# Nanobody design review: MLP-like protein 328

The target was MLP-like protein 328 (MLP328) from Arabidopsis thaliana.

Target sequence: MATSGTYVTEVPLKGSAEKHYKRWRSENHLFPDAIGHHIQGVTIHDGEWDSHGAIKIWNYTCDGKPEVFKERREIDDENMAVTFRGLEGHVMEQLKVYDVIFQFIQKSPDDIICKITMIWEKQNDDMPEPSNYMKFVKSLAADMDDHVLKA

Starting nanobody, numbered sequentially rather than by an antibody scheme: AVQLQASGGGFVQPGGSLRLSCAASGFTFDEYAMGWFRQAPGKEREFVSAISWLGDTTVYADSVKGRFTISRDNSKNTVYLQMNSLRAEDTATYYCAADEFMSLGIYDQYEYWGQGTQVTVSS

The two are predicted to dock like this:
């Protein structure tokens, strides 16, 4: 029987929620230079870097294994949240639903939280739960912190 | 060694209240999400509530929303479950669990588990 679930975590970050949000929303082309041991490339398949509904392809390394992931993003500027909806890739061989929401919340003038929500459903009961992908996206947010302009 | 010691259970009449505590040791508590699960005899373990490691996000099963409140005190390495307006169907063994992130899926996703505390709601 297929299994589904939702993972939630938080990553404390420094600086401006708006600037962190912009990085994830619109500036994914900066990821390889900033966190290249995780993300080796990001390319546009459809749309623009900053477009709601854009489709982007990510080349990344998770648990020492190079993978590819294709997502359509949804932009929610009111809540400073971007959703990556899984379309294709190595992760979609394990999961028929894989949606990751990054929301940036200003807690104080210099402290923010990135709330990460992952909604998932396995392809079948034999597939592993995606906890390693959740750990991976948590590490992306944490490692990007030092590469976002503060103030 | 990791330990999660749940306490505060007992016998209570319907409409009553209990506060459960779960004291943690053997890991870096303030880096872990905490959850409460329950299991009635003959039933599968089910999700009750969870709280993120920073405490900013809480989630509740629909059956307990508005009646139960989860909280944590990182200075005491303790997570709490305030249970109000208790009903007979809340009778179960209540378990606390810990993981790096909150999970609303199957209970076996959590890394560490406590031994549980019994809650009995009966007239």

Every structure and binding effect described here was predicted by computation, not measured.

## 1. p.Leu104Asn

With p.Leu104Asn applied, binding was predicted to remain about the same. In the binder's CDR3, Leu104 had rested against target Thr6 and shared a backbone hydrogen bond with it. Asparagine kept the packing but lost the bond. Binder Ile106 and Asp108 gained contacts at the target's N-terminus while Leu54 lost its packing, so gains and losses may have balanced. The starting design remained the current lead.

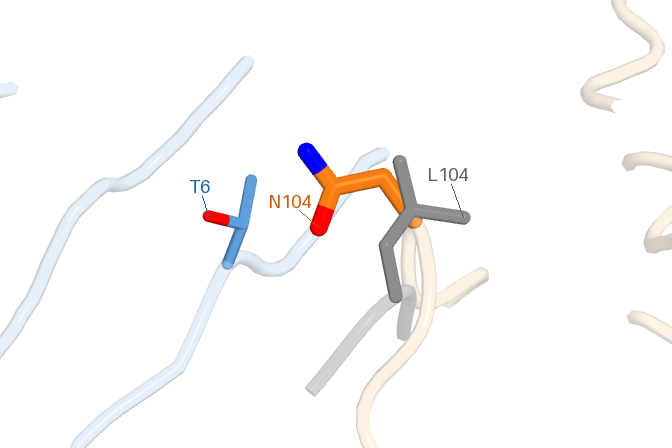
Close-up of p.Leu104Asn, with the old binder laid onto the new pose, the old side chain gray, the new one orange and target Thr6 blue. Throughout, dashed lines are the polar contacts of just the one model drawn; a bond that most other predictions lack is treated as absent in the text.

## 2. p.Ile106Arg

For p.Ile106Arg, predicted binding deteriorated versus the current lead. Ile106 in CDR3 had only grazed target Glu129. Arginine formed no salt bridge with that glutamate, instead lying against target Ala2 and hydrogen-bonding to the backbone of Ser4. These contacts near the chain end may have been too little compensation for partly removing a charge from water. The mutation was dropped.

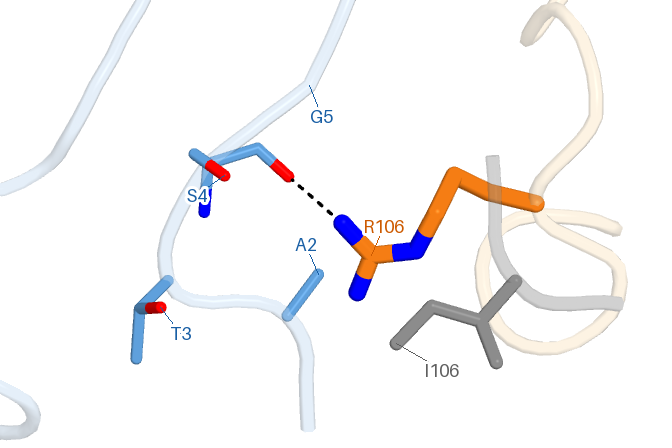
The p.Ile106Arg site beside target Ala2, Thr3, Ser4 and Gly5, with the old binder laid onto the new pose.

## 3. p.Phe101Met

The p.Phe101Met variant was modelled as a far worse binder than the current lead. Phe101 in CDR3 had bridged target Thr9, on a strand, and Met134 and Lys135, on a helix. With methionine, the binder could not be placed reliably. A flexible chain was plausibly a poor substitute for a broad, rigid ring, although both are hydrophobic. The variant was set aside.

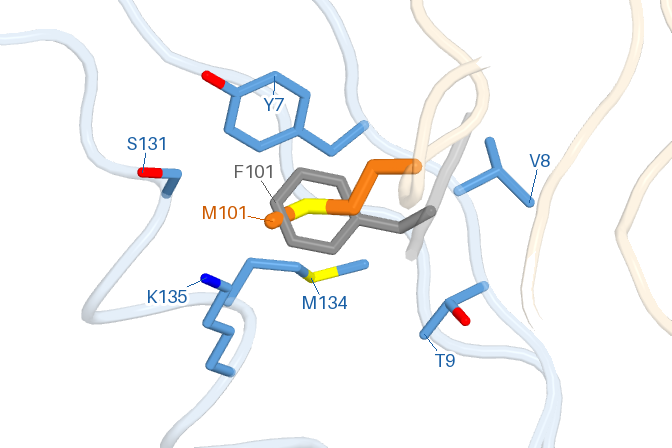
The p.Phe101Met site with target Tyr7, Thr9, Met134 and Lys135.

## 4. p.Phe101Trp

Set against the current lead, p.Phe101Trp showed superior computed binding. Tryptophan retained the contacts with target Thr9, Met134 and Lys135 and also reached Tyr7 and Ser131. Its larger ring system appeared to cover more of the surface between strand and helix while preserving the flat aromatic shape. This variant became the current lead.

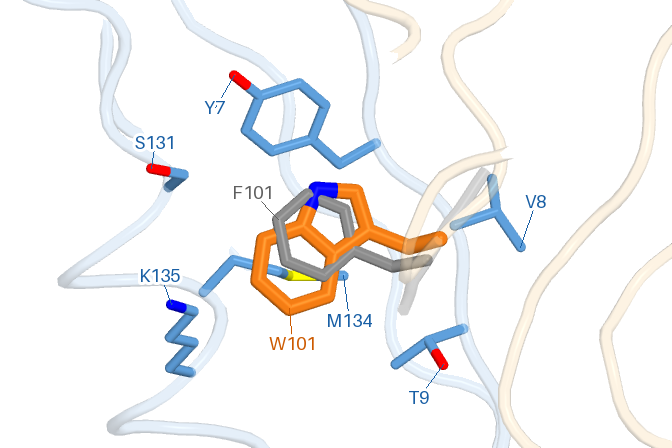
The p.Phe101Trp site with target Tyr7, Thr9, Ser131, Met134 and Lys135.

## 5. p.Trp101Gln/p.Asp108Tyr

When p.Trp101Gln/p.Asp108Tyr was applied, binding was expected to weaken sharply. Within CDR3, Trp101 had spanned the target's strand and helix, whereas Asp108 had made no consistent contact. No dependable pose emerged for the variant. Replacing the ring with a polar amide was the likelier cause, given the methionine result, but the tyrosine's effect could not be separated. Neither mutation was kept.

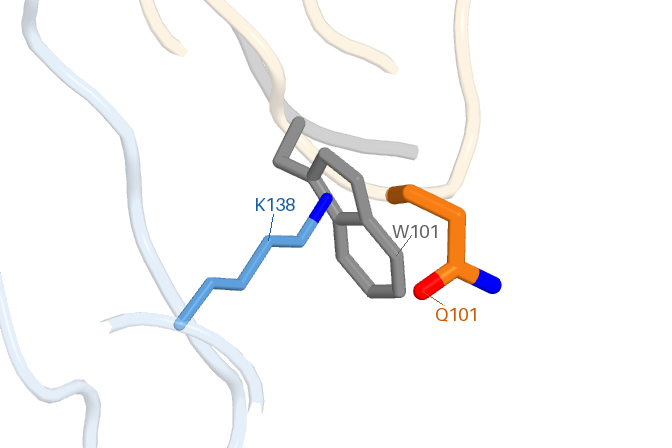
The p.Trp101Gln site and target Lys138, with the old binder laid onto the new pose.

## 6. p.Gly55Tyr/p.Met102Val

With p.Gly55Tyr/p.Met102Val, modelled binding fell far below that of the current lead. Gly55 in CDR2 had lightly brushed target Glu10, and Met102 in CDR3 had held target Val8 through packing and a backbone hydrogen bond. The new pose was too uncertain to interpret. Tyrosine might have strained a turn suited to glycine, or valine might have been too short to pack well. Both were discarded.

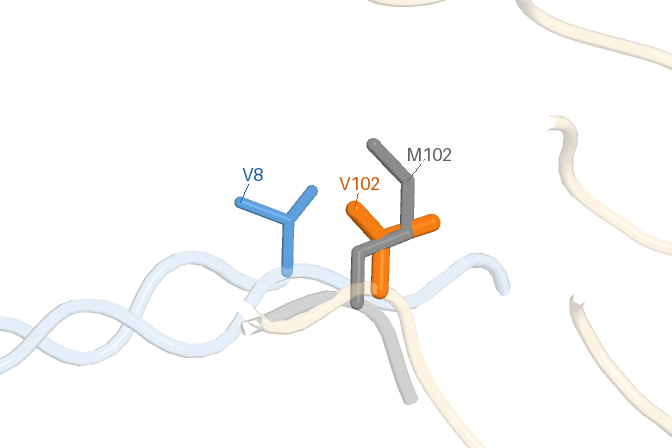
The p.Met102Val site beside target Val8.

## 7. p.Met102Ile/p.Ile106Met

The p.Met102Ile/p.Ile106Met variant was predicted to be a far better binder than the current lead. Binder Ile102 preserved the backbone bond and packing with target Val8. Binder position 106, previously without a stable contact, now lay against target Thr3, Trp120 and Glu129. Elsewhere, binder Asp56 met target Ile113, while Trp101 lost contact with target Thr9 and Leu104 with target Val8.

Beta-branched isoleucine may have suited the extended backbone, and unbranched methionine may have reached a surface that isoleucine could not. Neither mutation was tested alone, and both passed into the current lead.

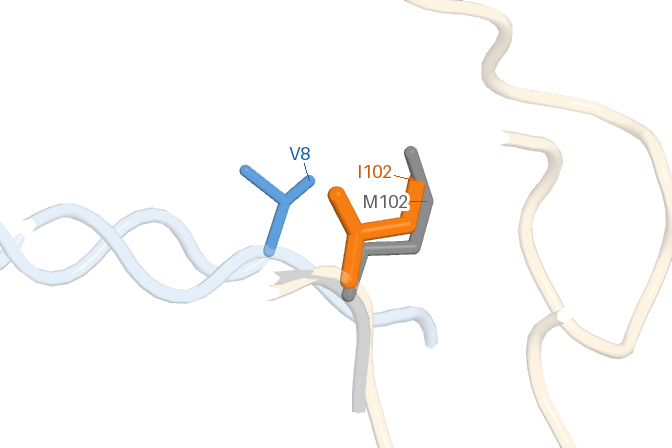
The p.Met102Ile site beside target Val8.

## 8. p.Trp53Leu/p.Gln109His

Compared with the current lead, p.Trp53Leu/p.Gln109His had inferior computed binding. Trp53 in CDR2 had hydrogen-bonded to target Thr9 and the Glu10 backbone while resting on Pro12. Leucine offered only packing against Thr9 and Glu10, and binder Thr57 also lost its bonds to Glu10. In CDR3, His109 turned a marginal contact with target Glu129 into a hydrogen bond, apparently too little to offset the disturbed CDR2 network. The pair was not retained.

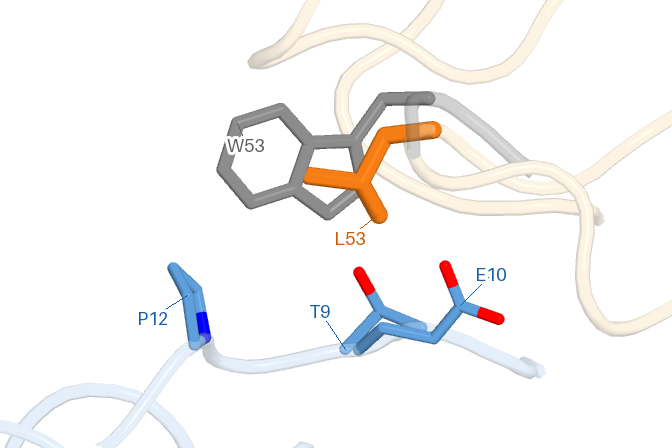
The p.Trp53Leu site with target Thr9, Glu10 and Pro12.

## 9. p.Leu54Ile/p.Ser103Leu

Applying p.Leu54Ile/p.Ser103Leu was predicted to weaken binding. Both binder positions kept their partners: target Glu10 and Pro12 for position 54 in CDR2, and target Tyr7 for position 103 in CDR3. Binder Trp101 lost its contact with target Ser131, but CDR2 gained packing elsewhere, so the contacts did not clearly explain the decline. The current lead stood.

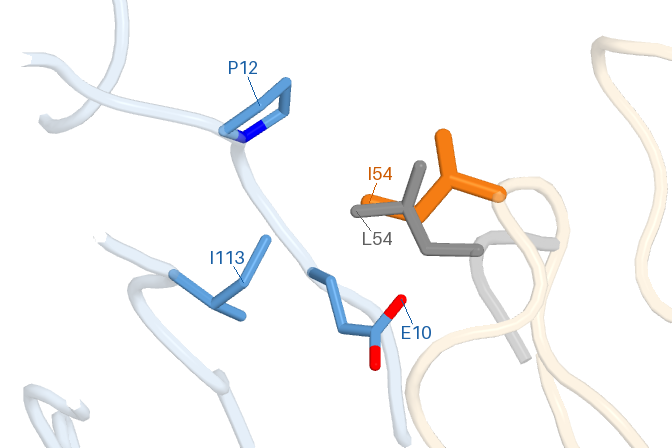
The p.Leu54Ile site with target Glu10, Pro12 and Ile113.

## 10. p.Leu54Thr/p.Ser103Asn

For p.Leu54Thr/p.Ser103Asn, computed binding held roughly steady versus the current lead. Binder Thr54 hydrogen-bonded to target Glu10 and exchanged packing on Pro12 for Ile113, while Asn103 lay against target Tyr7 as serine had. Binder Asp56 no longer sat close to the like charge of Glu10, but Trp53 lost its bond to target Thr9. These changes may have offset one another, and neither mutation was carried forward.

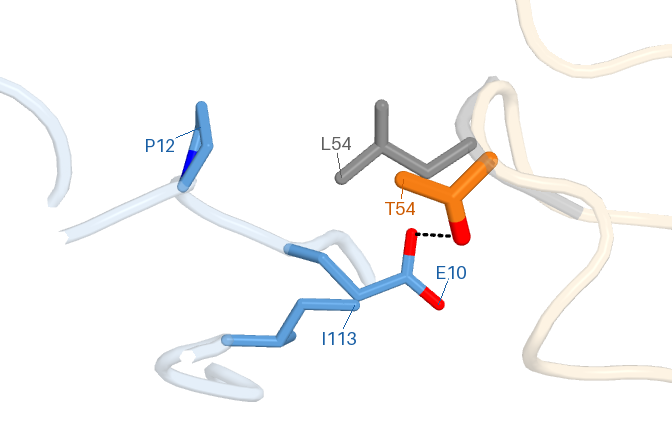
The p.Leu54Thr site with target Glu10, Pro12 and Ile113.

## 11. p.Leu54Ser/p.Ser103Arg

The p.Leu54Ser/p.Ser103Arg variant was modelled as a better binder than the current lead. Binder Ser54 replaced leucine's packing with a hydrogen bond to target Glu10. Binder Arg103 stayed against target Tyr7 and added a salt bridge to Glu129, in a target loop.

As in the preceding variant, the repulsion at binder Asp56 eased and Trp53 lost its bond to target Thr9. The salt bridge was therefore a plausible source of the gain, although serine's contribution was not isolated. Both mutations joined the current lead.

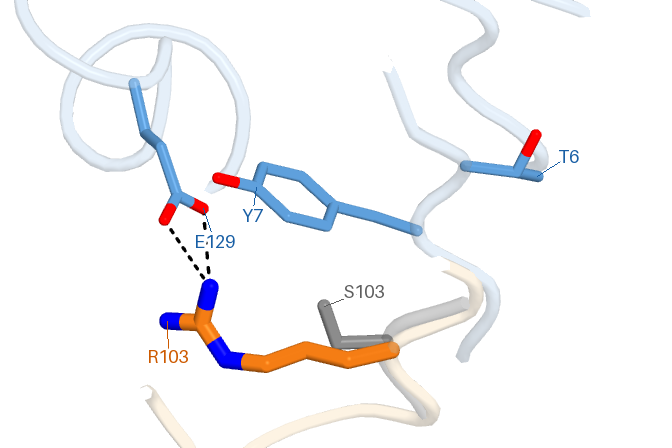
The p.Ser103Arg site with target Thr6, Tyr7 and Glu129.

## 12. p.Trp101Ile/p.Arg103Gln

Set against the current lead, p.Trp101Ile/p.Arg103Gln showed greatly inferior predicted binding. The binder gave up both the ring that had covered target Tyr7, Ser131, Met134, Lys135 and Lys138 and the charge that had paired with Glu129. No trustworthy pose resulted, and either loss could have contributed. Trp101 and Arg103 stayed in the current lead.

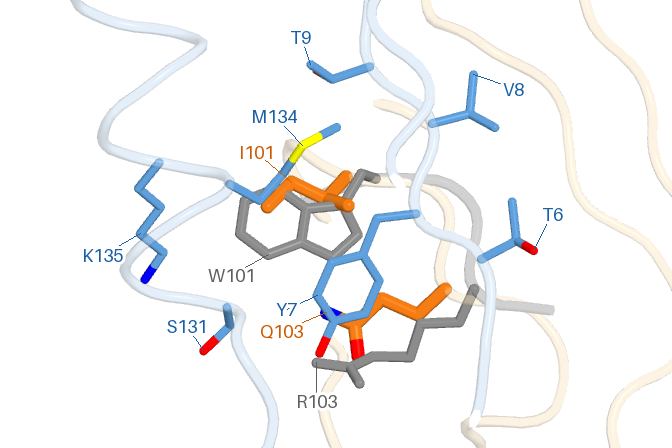
The p.Trp101Ile/p.Arg103Gln sites with target Tyr7, Thr9, Ser131, Met134 and Lys135.

## 13. p.Glu100Arg/p.Leu104Ser

With p.Glu100Arg/p.Leu104Ser applied, binding was expected to weaken greatly. Binder Glu100 had skimmed target Thr9 and Lys135, and arginine similarly skimmed Thr9 and Lys138. Binder Ser104 kept the backbone pairing with target Thr6 and added a hydrogen bond, but lost leucine's packing. Binder Met106 also left target Trp120 and Glu129. Reduced packing and a positive charge near the target's lysines could both have hurt. The variant was dropped.

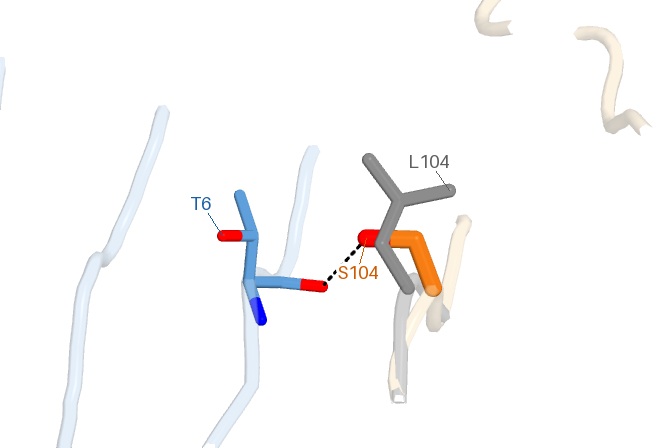
The p.Leu104Ser site and target Thr6, with the old binder laid onto the new pose.

## 14. p.Leu104Thr/p.Gln109Leu

For p.Leu104Thr/p.Gln109Leu, predicted binding declined versus the current lead. Binder Thr104 stayed paired with the backbone of target Thr6 but traded packing for another hydrogen bond. Binder Leu109 settled against target Glu129, which glutamine had scarcely reached, and binder Asp56 left target Ile113 and approached the like charge of Glu10. Lost packing, that repulsion or a nonpolar group beside a carboxylate might have been responsible. Neither mutation was kept.

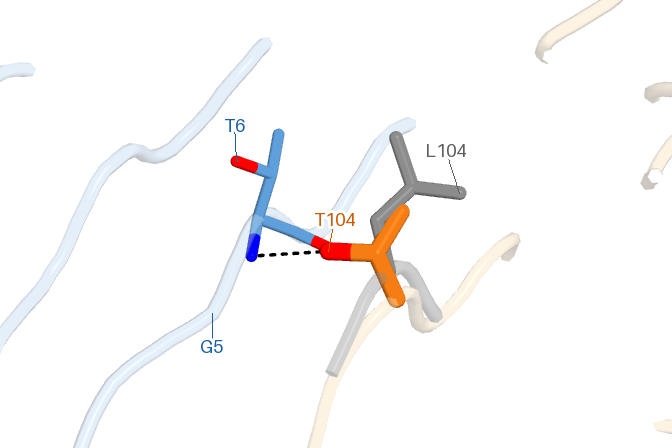
The p.Leu104Thr site with target Gly5 and Thr6.

## Final design

Variant 11 was the best overall, carrying p.Leu54Ser/p.Phe101Trp/p.Met102Ile/p.Ser103Arg/p.Ile106Met. It was predicted to bind far better than the starting nanobody, and its interface was modelled with confidence.

Final sequence: AVQLQASGGGFVQPGGSLRLSCAASGFTFDEYAMGWFRQAPGKEREFVSAISWSGDTTVYADSVKGRFTISRDNSKNTVYLQMNSLRAEDTATYYCAADEWIRLGMYDQYEYWGQGTQVTVSS

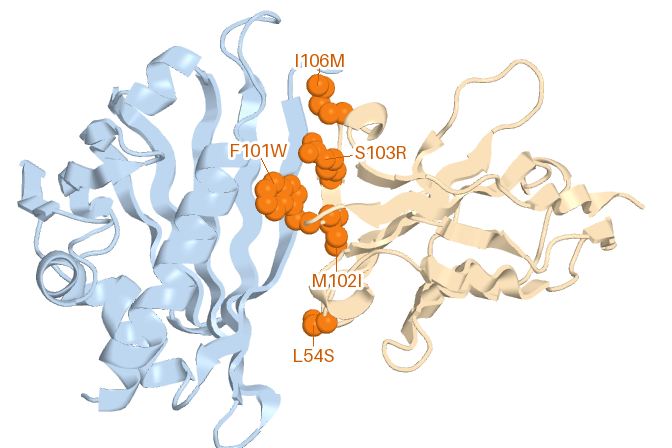
The whole final complex, with the target pale blue, the binder pale orange and side chains that differ from the start as orange spheres.

## What MLP328 wanted from a binder

The predictions favored a CDR3 that paired its backbone with the target's strand at Thr6 and Val8 and placed a large aromatic residue between that strand and the helix. Binder position 101 gave the clearest evidence: tryptophan surpassed phenylalanine, and every variant without a ring there fared far worse.

Nearby, the predictions favored binder Ile102 against target Val8, flexible Met106 against target Trp120 and Glu129, and positive Arg103 beside target Tyr7 and Glu129, although all came from paired mutations. At binder position 104, packing on target Thr6 appeared more useful than an extra hydrogen bond, and both leucine and asparagine supplied it.

In CDR2, the favored arrangement surrounded target Glu10 with hydrogen bonds from Ser52, Trp53, Ser54 and Thr57. Binder Trp53 also covered target Pro12, and Asp56 formed a salt bridge with target Lys107.

The predictions argued most directly against losing the ring at binder position 101 or placing arginine at 106. With less certainty, because each came with another mutation, they also disfavored binder Leu53, Ile54, Tyr55, Arg100, Val102, Leu103, Ser104, Thr104, His109 and Leu109.